Researcher: The target is Xenopus laevis mitochondrial single-stranded DNA-binding protein 1-A: STDSVILERSINKVQLLGRVGQDPVMRQAEGKNPVTIFSLATNELWRSGESETFHTAGDVNQKTTWHRISVFRPGLRDVAYQHVKKGARLLVEGKIDYGEYTDKNNVRRQATTIIADNIIFLSDLRDKL

The starting antibody Fv, numbered sequentially along each chain, is: VH: QVQLQESGPGLVKPSETLSLTCTVSGFSVKYRLIHWVRQAPGKGLEWLGVILQNILQEYNTPFTSRLTISVDTSKNQFSLKLSSVTAADTAVYYCARESGYGFLHWGQGTLVTVSS VL: EIVLTQSPDFQSVTPKEKVTITCRASQSVDSFLHWYQQKPDQSPKLLIKHASTLESGIPSRFSGSGSGTDFTLTINSLEAEDAATYYCQQDQILPETFGQGTKLEIK

Here is the predicted structure of the unmutated complex.
Amino acid sequence: STDSVILERSINKVQLLGRVGQDPVMRQAEGKNPVTIFSLATNELWRSGESETFHTAGDVNQKTTWHRISVFRPGLRDVAYQHVKKGARLLVEGKIDYGEYTDKNNVRRQATTIIADNIIFLSDLRDKL
Amino acid sequence: QVQLQESGPGLVKPSETLSLTCTVSGFSVKYRLIHWVRQAPGKGLEWLGVILQNILQEYNTPFTSRLTISVDTSKNQFSLKLSSVTAADTAVYYCARESGYGFLHWGQGTLVTVSS
Amino acid sequence: EIVLTQSPDFQSVTPKEKVTITCRASQSVDSFLHWYQQKPDQSPKLLIKHASTLESGIPSRFSGSGSGTDFTLTINSLEAEDAATYYCQQDQILPETFGQGTKLEIK
Repeated sequence: STDSVILERSINKVQLLGRVGQDPVMRQAEGKNPVTIFSLATNELWRSGESETFHTAGDVNQKTTWHRISVFRPGLRDVAYQHVKKGARLLVEGKIDYGEYTDKNNVRRQATTIIADNIIFLSDLRDKL
Repeated sequence: QVQLQESGPGLVKPSETLSLTCTVSGFSVKYRLIHWVRQAPGKGLEWLGVILQNILQEYNTPFTSRLTISVDTSKNQFSLKLSSVTAADTAVYYCARESGYGFLHWGQGTLVTVSS
Repeated sequence: EIVLTQSPDFQSVTPKEKVTITCRASQSVDSFLHWYQQKPDQSPKLLIKHASTLESGIPSRFSGSGSGTDFTLTINSLEAEDAATYYCQQDQILPETFGQGTKLEIK
């Protein structure tokens, strides 16, 4: 069972259709390539647990999930920085990255992000006049 | 120039299937959200559903069992099929392209009357 | 679903008056509320998007305001061509919904 490592094909693919939470930021550590970062919201409706009945004719709750989107590829990074705007409707295709870092207290933390491979603008770009 | 045009029969008999086509030009159907909206005579606007090819198909709740919205990318066309129609389905039917902030581009609409 | 309630249902107005139409959502739609004008036998025409942004080519006498659940469409100096039915629409949450409409007529 100590066989040599054989790299199997895997799939890490995420598609998110949602709305941008705020205008993107560009970040760059000294000596590193820049990254464009924004958040993408997805919404769903759900009815609260079993203890909730239709007290007022079917109470329905919204749940918003915020996804961090990181764009590293130079062409796409710059397009995203210039054209992604708060409220814009996007389809993002990419992969999920469960990054970790050690904070100032020497504690491991999770830094999950979606690394974008493609961004499809579903809004007219002129909408941000 | 972005254009949408609905077409189909103006008269459909009760219990049959209403079939409409939305032919579009000036944009690729692959990455655009197309909605269908109808308006009964003298009434308000009613959202029917939306399609984004291979990504999203969603229908308004009353129509989930009767409505199918589809796209044919080779023909740059969207289709609507509504089964088991009644007089309540008499309306002007519109297709519209979402711009991310509402619907900027609408077809001219086509009246469908359900009558024997 | 999110119910949009417009007020008033109908209003008869004199040219050059200021007209205010309201739209109230049953739950917050943030700023994802849009306004349309529809004249008889025509398709709806987008006037105001994202609560307050005037669509290109729409006269500046039209304006929109609000966020959350309470929204207002204002026509600052009504013209005869503004006789039409006005609808609000939310696209925050599926299914998308429209208000019931407000019909404006010229006296």

Modeller: All structures and binding outcomes here are computed predictions, not measurements.

Researcher: The first trial is heavy-chain Gln57→Asn + light-chain Ile93→Met. Gln57 has no stable contact, while Ile93 rests against target Asn43 and Gln62. Would I regret ordering it?

Modeller: No, predicted binding improves, and this becomes the baseline. Met93 touches the same pair and Asn57 still has no steady partner, so the contacts don't explain the gain.

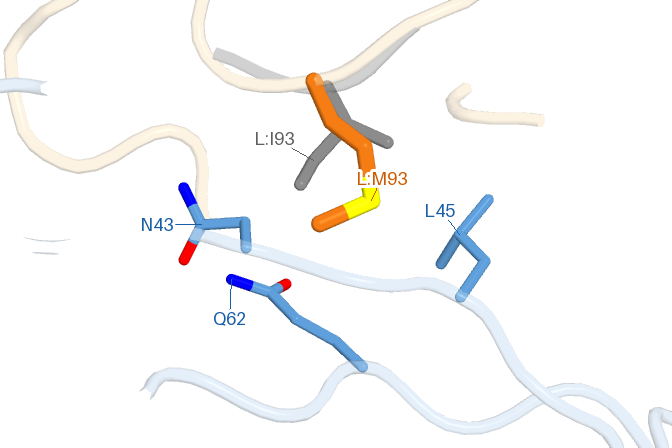
Light-chain Ile93→Met, old side chain gray and new orange, with target Asn43, Leu45 and Gln62 in blue. Each close-up shows one of several predicted models, with close polar atoms joined by dashes; only those that persist from model to model count as bonds in the text.

Researcher: Heavy-chain Tyr101 lies against target Gly87 and Leu129, and light-chain Phe32 against target Arg19 and Gly87. Is the binder improved by Tyr101→Trp + Phe32→Ser?

Modeller: It appears not; predicted binding worsens, and no reliable pose emerges. Serine may leave Arg19 and Gly87 uncovered, or tryptophan may crowd the same patch.

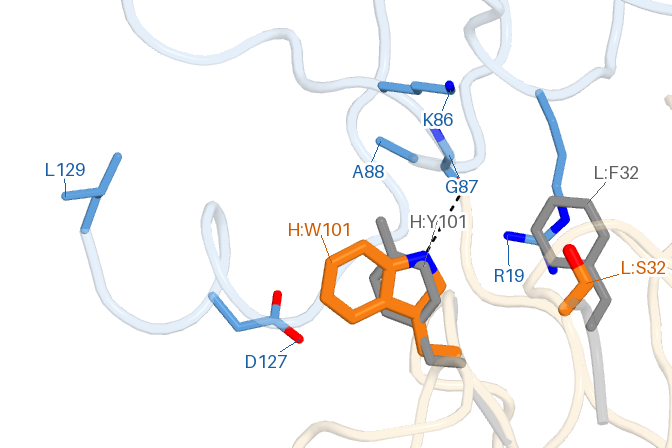
Heavy-chain Tyr101→Trp + light-chain Phe32→Ser, with target Arg19, Gly87 and Leu129.

Researcher: Heavy-chain Ile55 contacts target Leu91, and light-chain Met93 meets target Asn43 and Gln62. Would Ile55→Val + Met93→Val bind better or worse than the baseline?

Modeller: Neither; the prediction is about the same, so the baseline stays. Both valines keep those contacts, suggesting that these sites tolerate smaller nonpolar side chains.

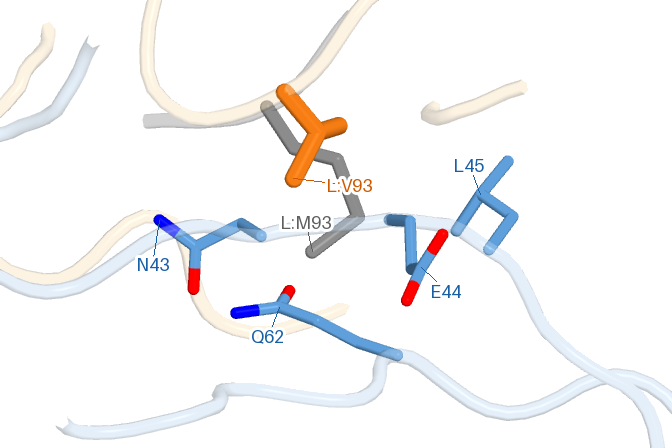
Light-chain Met93→Val, with target Asn43, Glu44, Leu45 and Gln62.

Researcher: Take heavy-chain Ile55→Val + light-chain Phe32→Tyr + light-chain Thr53→Tyr. On the target, Ile55 touches Leu91, Phe32 covers Arg19 and Gly87, and Thr53 meets Leu129. True or false: this outperforms the baseline.

Modeller: False, it is predicted to underperform, and its placement is uncertain. Val55 is tolerated in the previous trial, so the added bulk of one or both tyrosines is the likelier cause.

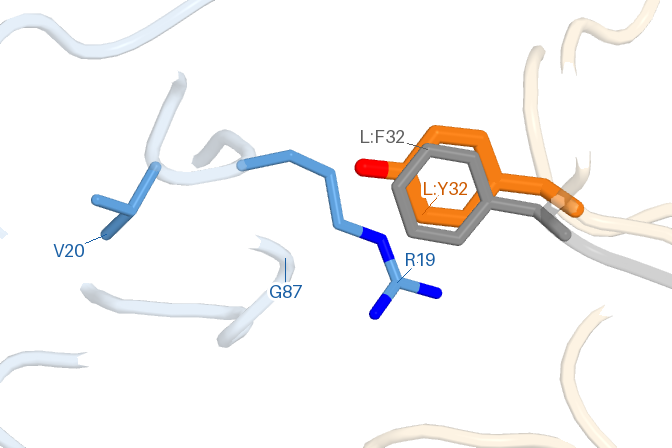
Light-chain Phe32→Tyr, with target Arg19, Val20 and Gly87.

Researcher: Heavy-chain Arg32 grazes target Phe121 and Leu122, while heavy-chain Tyr101 leans on target Gly87 and Leu129. If we introduce Arg32→Pro + Tyr101→Ser, should we expect improvement?

Modeller: No, expect a decline, with no dependable pose. Serine gives up the ring's packing surface, and proline may distort CDR-H1, the first heavy-chain binding loop.

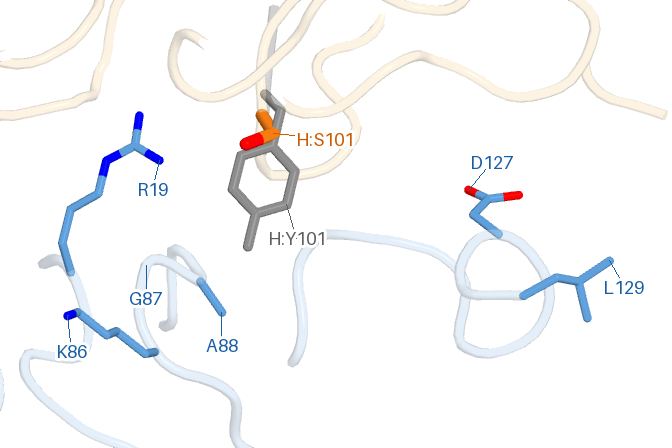
Heavy-chain Tyr101→Ser, with target Lys86, Gly87 and Leu129.

Researcher: Heavy-chain Leu52 touches target Leu17. Light-chain Asp91 forms a salt bridge with target Arg19 and a backbone hydrogen bond to target Arg89. Is Leu52→Val + Asp91→Ala something I'd regret ordering?

Modeller: Probably; predicted binding gets far worse, and the complex is poorly defined. Alanine cannot pair with the positive charge of Arg19, a plausible cost, though the shorter valine may also loosen the packing.

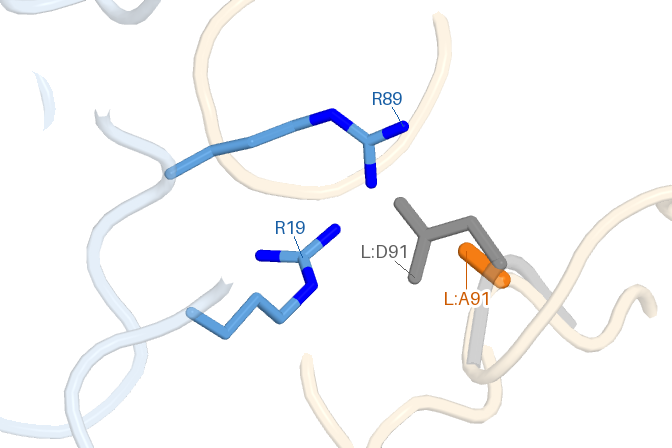
Light-chain Asp91→Ala, with target Arg19 and Arg89.

Researcher: Consider heavy-chain Arg32→Trp + heavy-chain Ser99→Gly + light-chain His50→Phe. Arg32 skims target Phe121 and Leu122; Ser99 brushes target Leu122, Ser123, Asp124 and Asp127; His50 rests on target Leu129. Does this improve the binder?

Modeller: It appears so, by a large predicted margin, and it becomes the baseline. The pose shifts. Trp32 lies against target Ser123, Asp124, Arg126 and Asp127, a mostly helical stretch. Gly99 forms a backbone-to-backbone hydrogen bond with Asp124, while Phe50 only grazes target Lys86.

In the heavy chain, Arg97 gains a salt bridge to target Asp127, the Tyr31 backbone bonds to target Arg126, and Tyr101 bonds to the target's Lys86 backbone. Light-chain Gln92 loses its backbone bond to target Asn43. Tryptophan may give the helix a broad surface while glycine lets it approach, but no single change can take the credit.

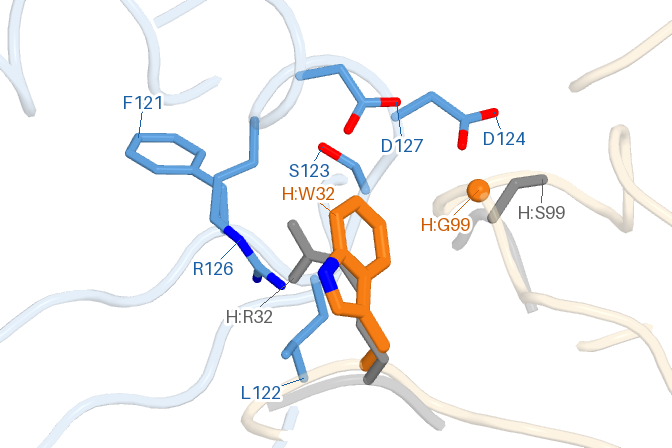
Heavy-chain Arg32→Trp + Ser99→Gly, with target Ser123, Asp124, Arg126 and Asp127.

Researcher: Heavy-chain Trp32 now sits against that helix, and light-chain Phe50 brushes target Lys86. Would Trp32→Gln + Phe50→His bind better or worse?

Modeller: Far worse than the baseline, by prediction, with no trustworthy pose. Since Phe50 makes so little contact, losing tryptophan's broad ring seems the likelier cause.

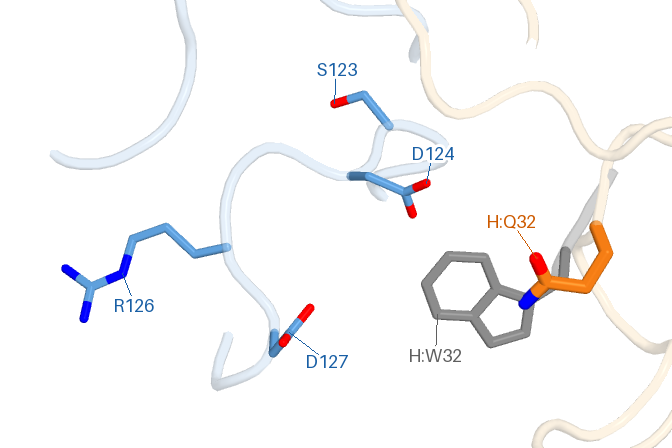
Heavy-chain Trp32→Gln, with target Ser123, Asp124, Arg126 and Asp127.

Researcher: Heavy-chain Trp32→Pro + light-chain Phe50→His alters the same contacts with the target's helix and Lys86. True or false: it beats the baseline.

Modeller: False, it is predicted to fall far short, again without a clear placement. Proline is nonpolar, but probably too compact to cover the helix, and it also restricts the backbone. His50 may contribute.

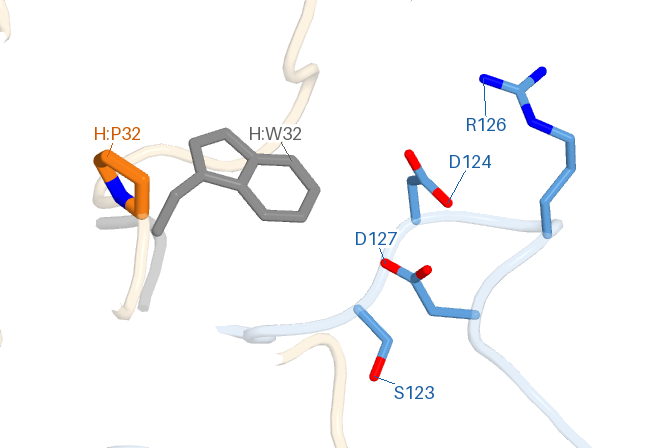
Heavy-chain Trp32→Pro, with target Ser123, Asp124, Arg126 and Asp127.

Researcher: Heavy-chain Gly99 bonds to the backbone of target Asp124, and light-chain Phe32 covers target Arg19 and Gly87. Should we expect improvement from Gly99→Glu + Phe32→Glu?

Modeller: No, expect a large decline. The pose is unresolved, but Glu99 would bring bulk and negative charge near target Asp124 and Asp127. Glu32 could in principle pair with Arg19, yet it sacrifices the ring's packing.

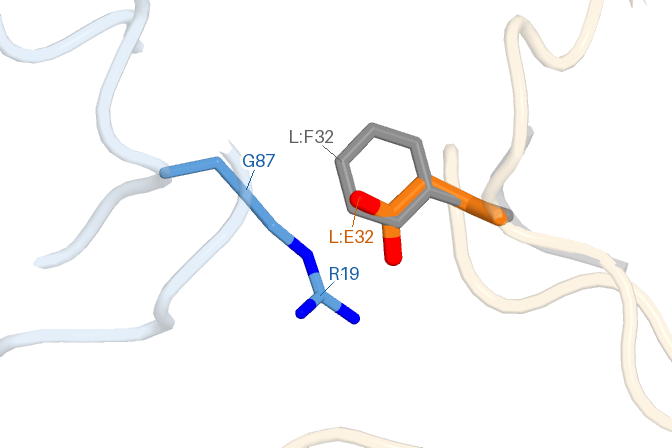
Light-chain Phe32→Glu laid onto the baseline pose, with target Arg19 and Gly87.

Researcher: Next is heavy-chain Tyr31→Trp + light-chain Asp91→Trp + light-chain Glu96→Tyr. Tyr31 touches target Leu91 and Ile120, its backbone bonding to target Arg126. Asp91 holds target Arg19 by a salt bridge and a backbone bond, and Glu96 grazes target Arg89. Would I regret this order?

Modeller: Probably; modelled binding gets worse. Trp31 keeps its contacts, Trp91 keeps the backbone bond but trades the salt bridge for packing, and Tyr96 hydrogen-bonds to Arg19 and Arg89. Heavy-chain Ile55, Gly100 and Tyr101 lose contacts with target Leu91, Arg19 and Ala88, respectively. Removing two acids beside two arginines may cost more than the new contacts return.

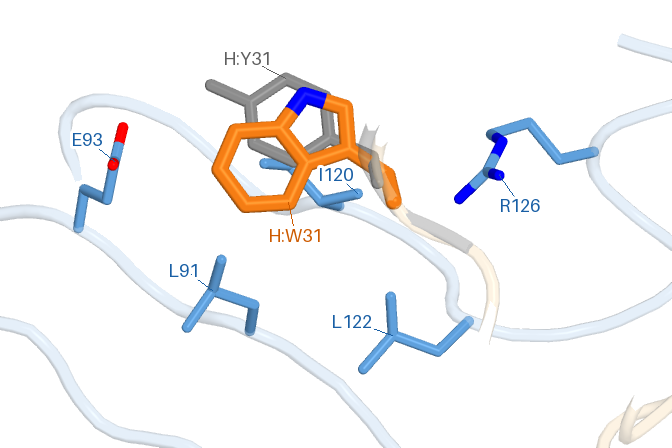
Heavy-chain Tyr31→Trp, with target Leu91, Ile120 and Arg126.

Researcher: Heavy-chain Lys30 just reaches target Arg126, and light-chain Phe32 lies over target Arg19 and Gly87. Is the binder improved by Lys30→Gln + Phe32→Trp?

Modeller: It appears not; predicted binding worsens sharply. Gln30 has no lasting contact, while light-chain Trp32 keeps both partners. Heavy-chain Tyr31 loses target Leu91 and swaps its bond to Arg126 for packing, and heavy-chain Tyr101 loses its bond to target Ala88. The larger ring may nudge the interface out of alignment, though Gln30 could also disturb neighbouring Tyr31.

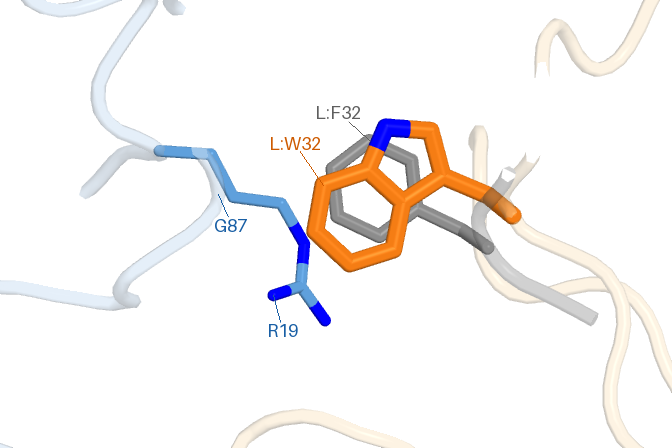
Light-chain Phe32→Trp, with target Arg19 and Gly87.

Researcher: Heavy-chain Arg97 forms salt bridges with target Asp124 and Asp127. Light-chain Phe32 and Asp91 both engage target Arg19, with Phe32 also on target Gly87. Would Arg97→Lys + Phe32→Glu + Asp91→Glu bind better or worse?

Modeller: Far worse in the prediction, with no convincing pose. Lys97 and Glu91 preserve charge but alter reach and geometry, which salt bridges depend on. Losing the phenylalanine ring might also account for the drop.

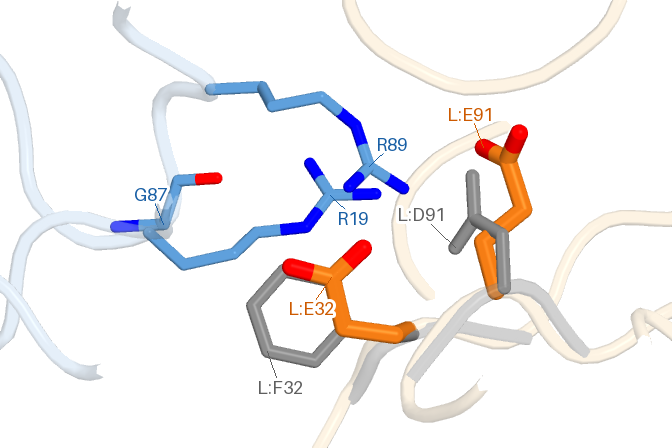
Light-chain Asp91→Glu + Phe32→Glu laid onto the baseline pose, with target Arg19, Gly87 and Arg89.

Researcher: Heavy-chain Leu52 and Leu56 share target Leu17, Leu52 also meets target Leu122, and light-chain Phe32 covers target Arg19 and Gly87. True or false: Leu52→Ile + Leu56→Phe + Phe32→Tyr outperforms the baseline.

Modeller: False, computed binding is far weaker, and the placement is unreliable. The leucine patch may need a particular shape as well as nonpolar character. However, Phe32→Tyr also appears in an earlier decline, so its hydroxyl is another suspect.

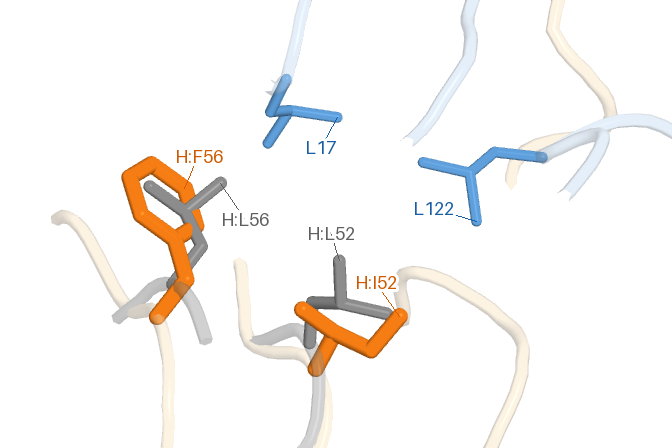
Heavy-chain Leu52→Ile + Leu56→Phe laid onto the baseline pose, with target Leu17 and Leu122.

Researcher: Heavy-chain Trp32 lies along the target helix, and light-chain Met93 touches target Gln62. If we restore the starting residues with Trp32→Arg + Met93→Ile, should we expect improvement?

Modeller: No, expect a decline. Arg32 bonds to the backbone of target Phe121, Ile93 touches target Asn43 and Gln62, and both chains pick up packing against target Leu129. But heavy-chain Tyr31, Arg97 and Gly99 lose their links to target Arg126, Asp127 and Asp124, respectively. This suggests that glycine needs the tryptophan to hold the helix in place, though Ile93 may share the cost.

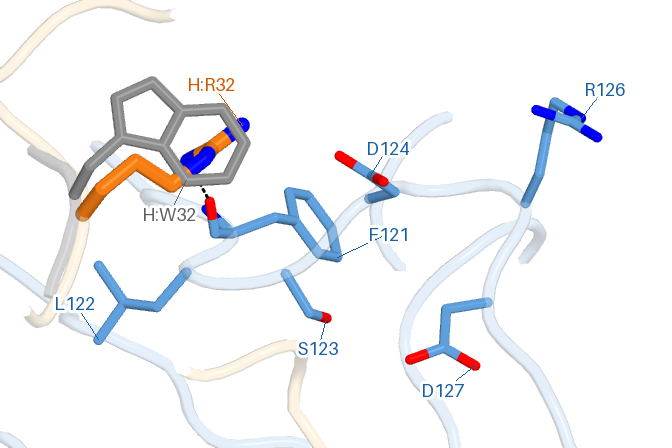
Heavy-chain Trp32→Arg, with target Phe121, Asp124, Arg126 and Asp127.

Researcher: Heavy-chain Trp32→Tyr + Gly99→Asn replaces the residues that cover the helix and bond to target Asp124. Would I regret ordering that?

Modeller: Probably; predicted binding is far worse. Tyr32 only skims target Leu122, Ser123 and Asp124, and Asn99 bonds to target Asp127 instead. Despite some new contacts elsewhere, heavy-chain Tyr31 loses target Leu91 and its bond to target Arg126, and heavy-chain Leu33 loses target Leu122. A smaller ring plus a side chain at 99 probably spoils the close fit.

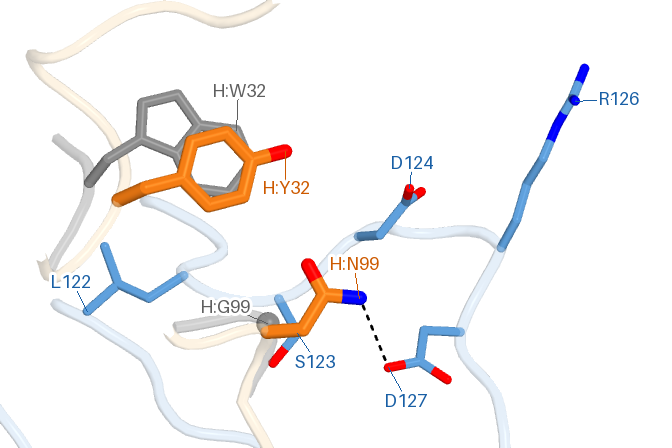
Heavy-chain Trp32→Tyr + Gly99→Asn, with target Leu122, Ser123, Asp124 and Asp127.

Researcher: Heavy-chain Tyr101 rests on target Gly87 and hydrogen-bonds to the backbone of target Lys86 and Ala88. Light-chain Gln92 grazes target Asn43. Is the binder improved by Tyr101→Phe + Gln92→His?

Modeller: It appears so; predicted binding improves, making this the baseline. Phe101 stays on Gly87 without the hydrogen bonds, and His92 still only brushes Asn43. The contacts don't explain the gain. Perhaps the hydroxyl's bonds fail to repay the cost of shedding water, but neither change is isolated.

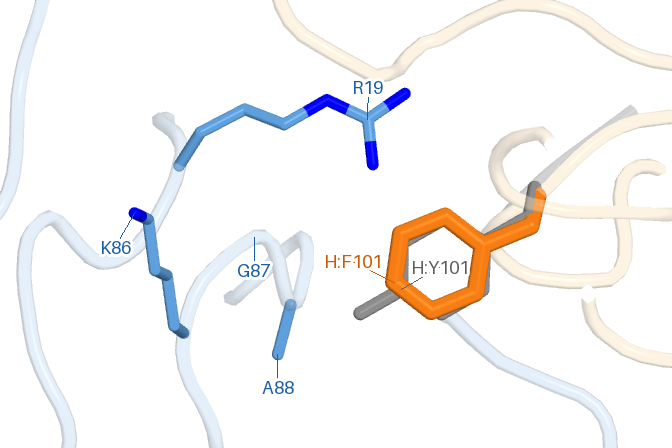
Heavy-chain Tyr101→Phe, with target Arg19, Lys86, Gly87 and Ala88.

Researcher: Which design is best overall?

Modeller: This baseline, predicted to bind far better than the start. It carries heavy-chain Arg32→Trp + Gln57→Asn + Ser99→Gly + Tyr101→Phe and light-chain His50→Phe + Gln92→His + Ile93→Met.

Its sequence is: VH: QVQLQESGPGLVKPSETLSLTCTVSGFSVKYWLIHWVRQAPGKGLEWLGVILQNILNEYNTPFTSRLTISVDTSKNQFSLKLSSVTAADTAVYYCAREGGFGFLHWGQGTLVTVSS VL: EIVLTQSPDFQSVTPKEKVTITCRASQSVDSFLHWYQQKPDQSPKLLIKFASTLESGIPSRFSGSGSGTDFTLTINSLEAEDAATYYCQQDHMLPETFGQGTKLEIK

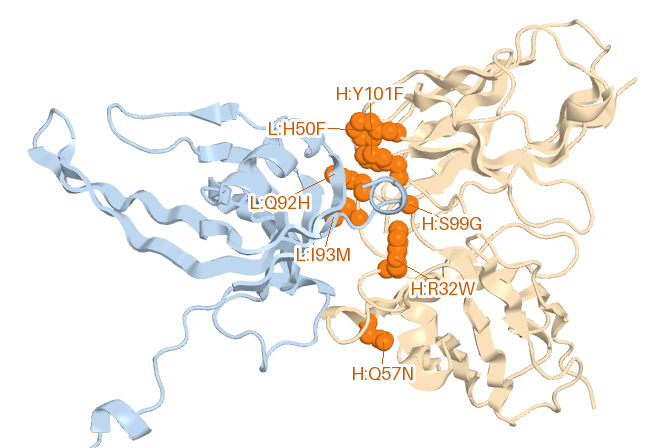
The final complex, target pale blue and binder pale orange, with side chains that differ from the start as orange spheres.

Researcher: What does this target want from a binder?

Modeller: At the target's helix, from Asp124 to Asp127, the predictions favor a broad ring, a close backbone approach and a positive charge, supplied by heavy-chain Trp32, Gly99 and Arg97.

They favor acids opposite target Arg19 and Arg89, namely light-chain Asp91 and heavy-chain Glu98, with the heavy-chain Gly100 backbone also holding Arg19. Plain aromatic rings, light-chain Phe32 and heavy-chain Phe101, cover target Gly87. The target's nonpolar Leu17, Leu91, Ile120 and Leu122 take hydrophobic packing from heavy-chain Tyr31, Leu33, Leu52, Ile55 and Leu56. Heavy-chain 55 and light-chain 93 appear to tolerate valine.

Because the changes come in groups, individual preferences remain inferences. Still, the predictions argue against replacing heavy-chain Trp32 or light-chain Phe32, adding a side chain at heavy-chain 99, or disturbing the salt bridges.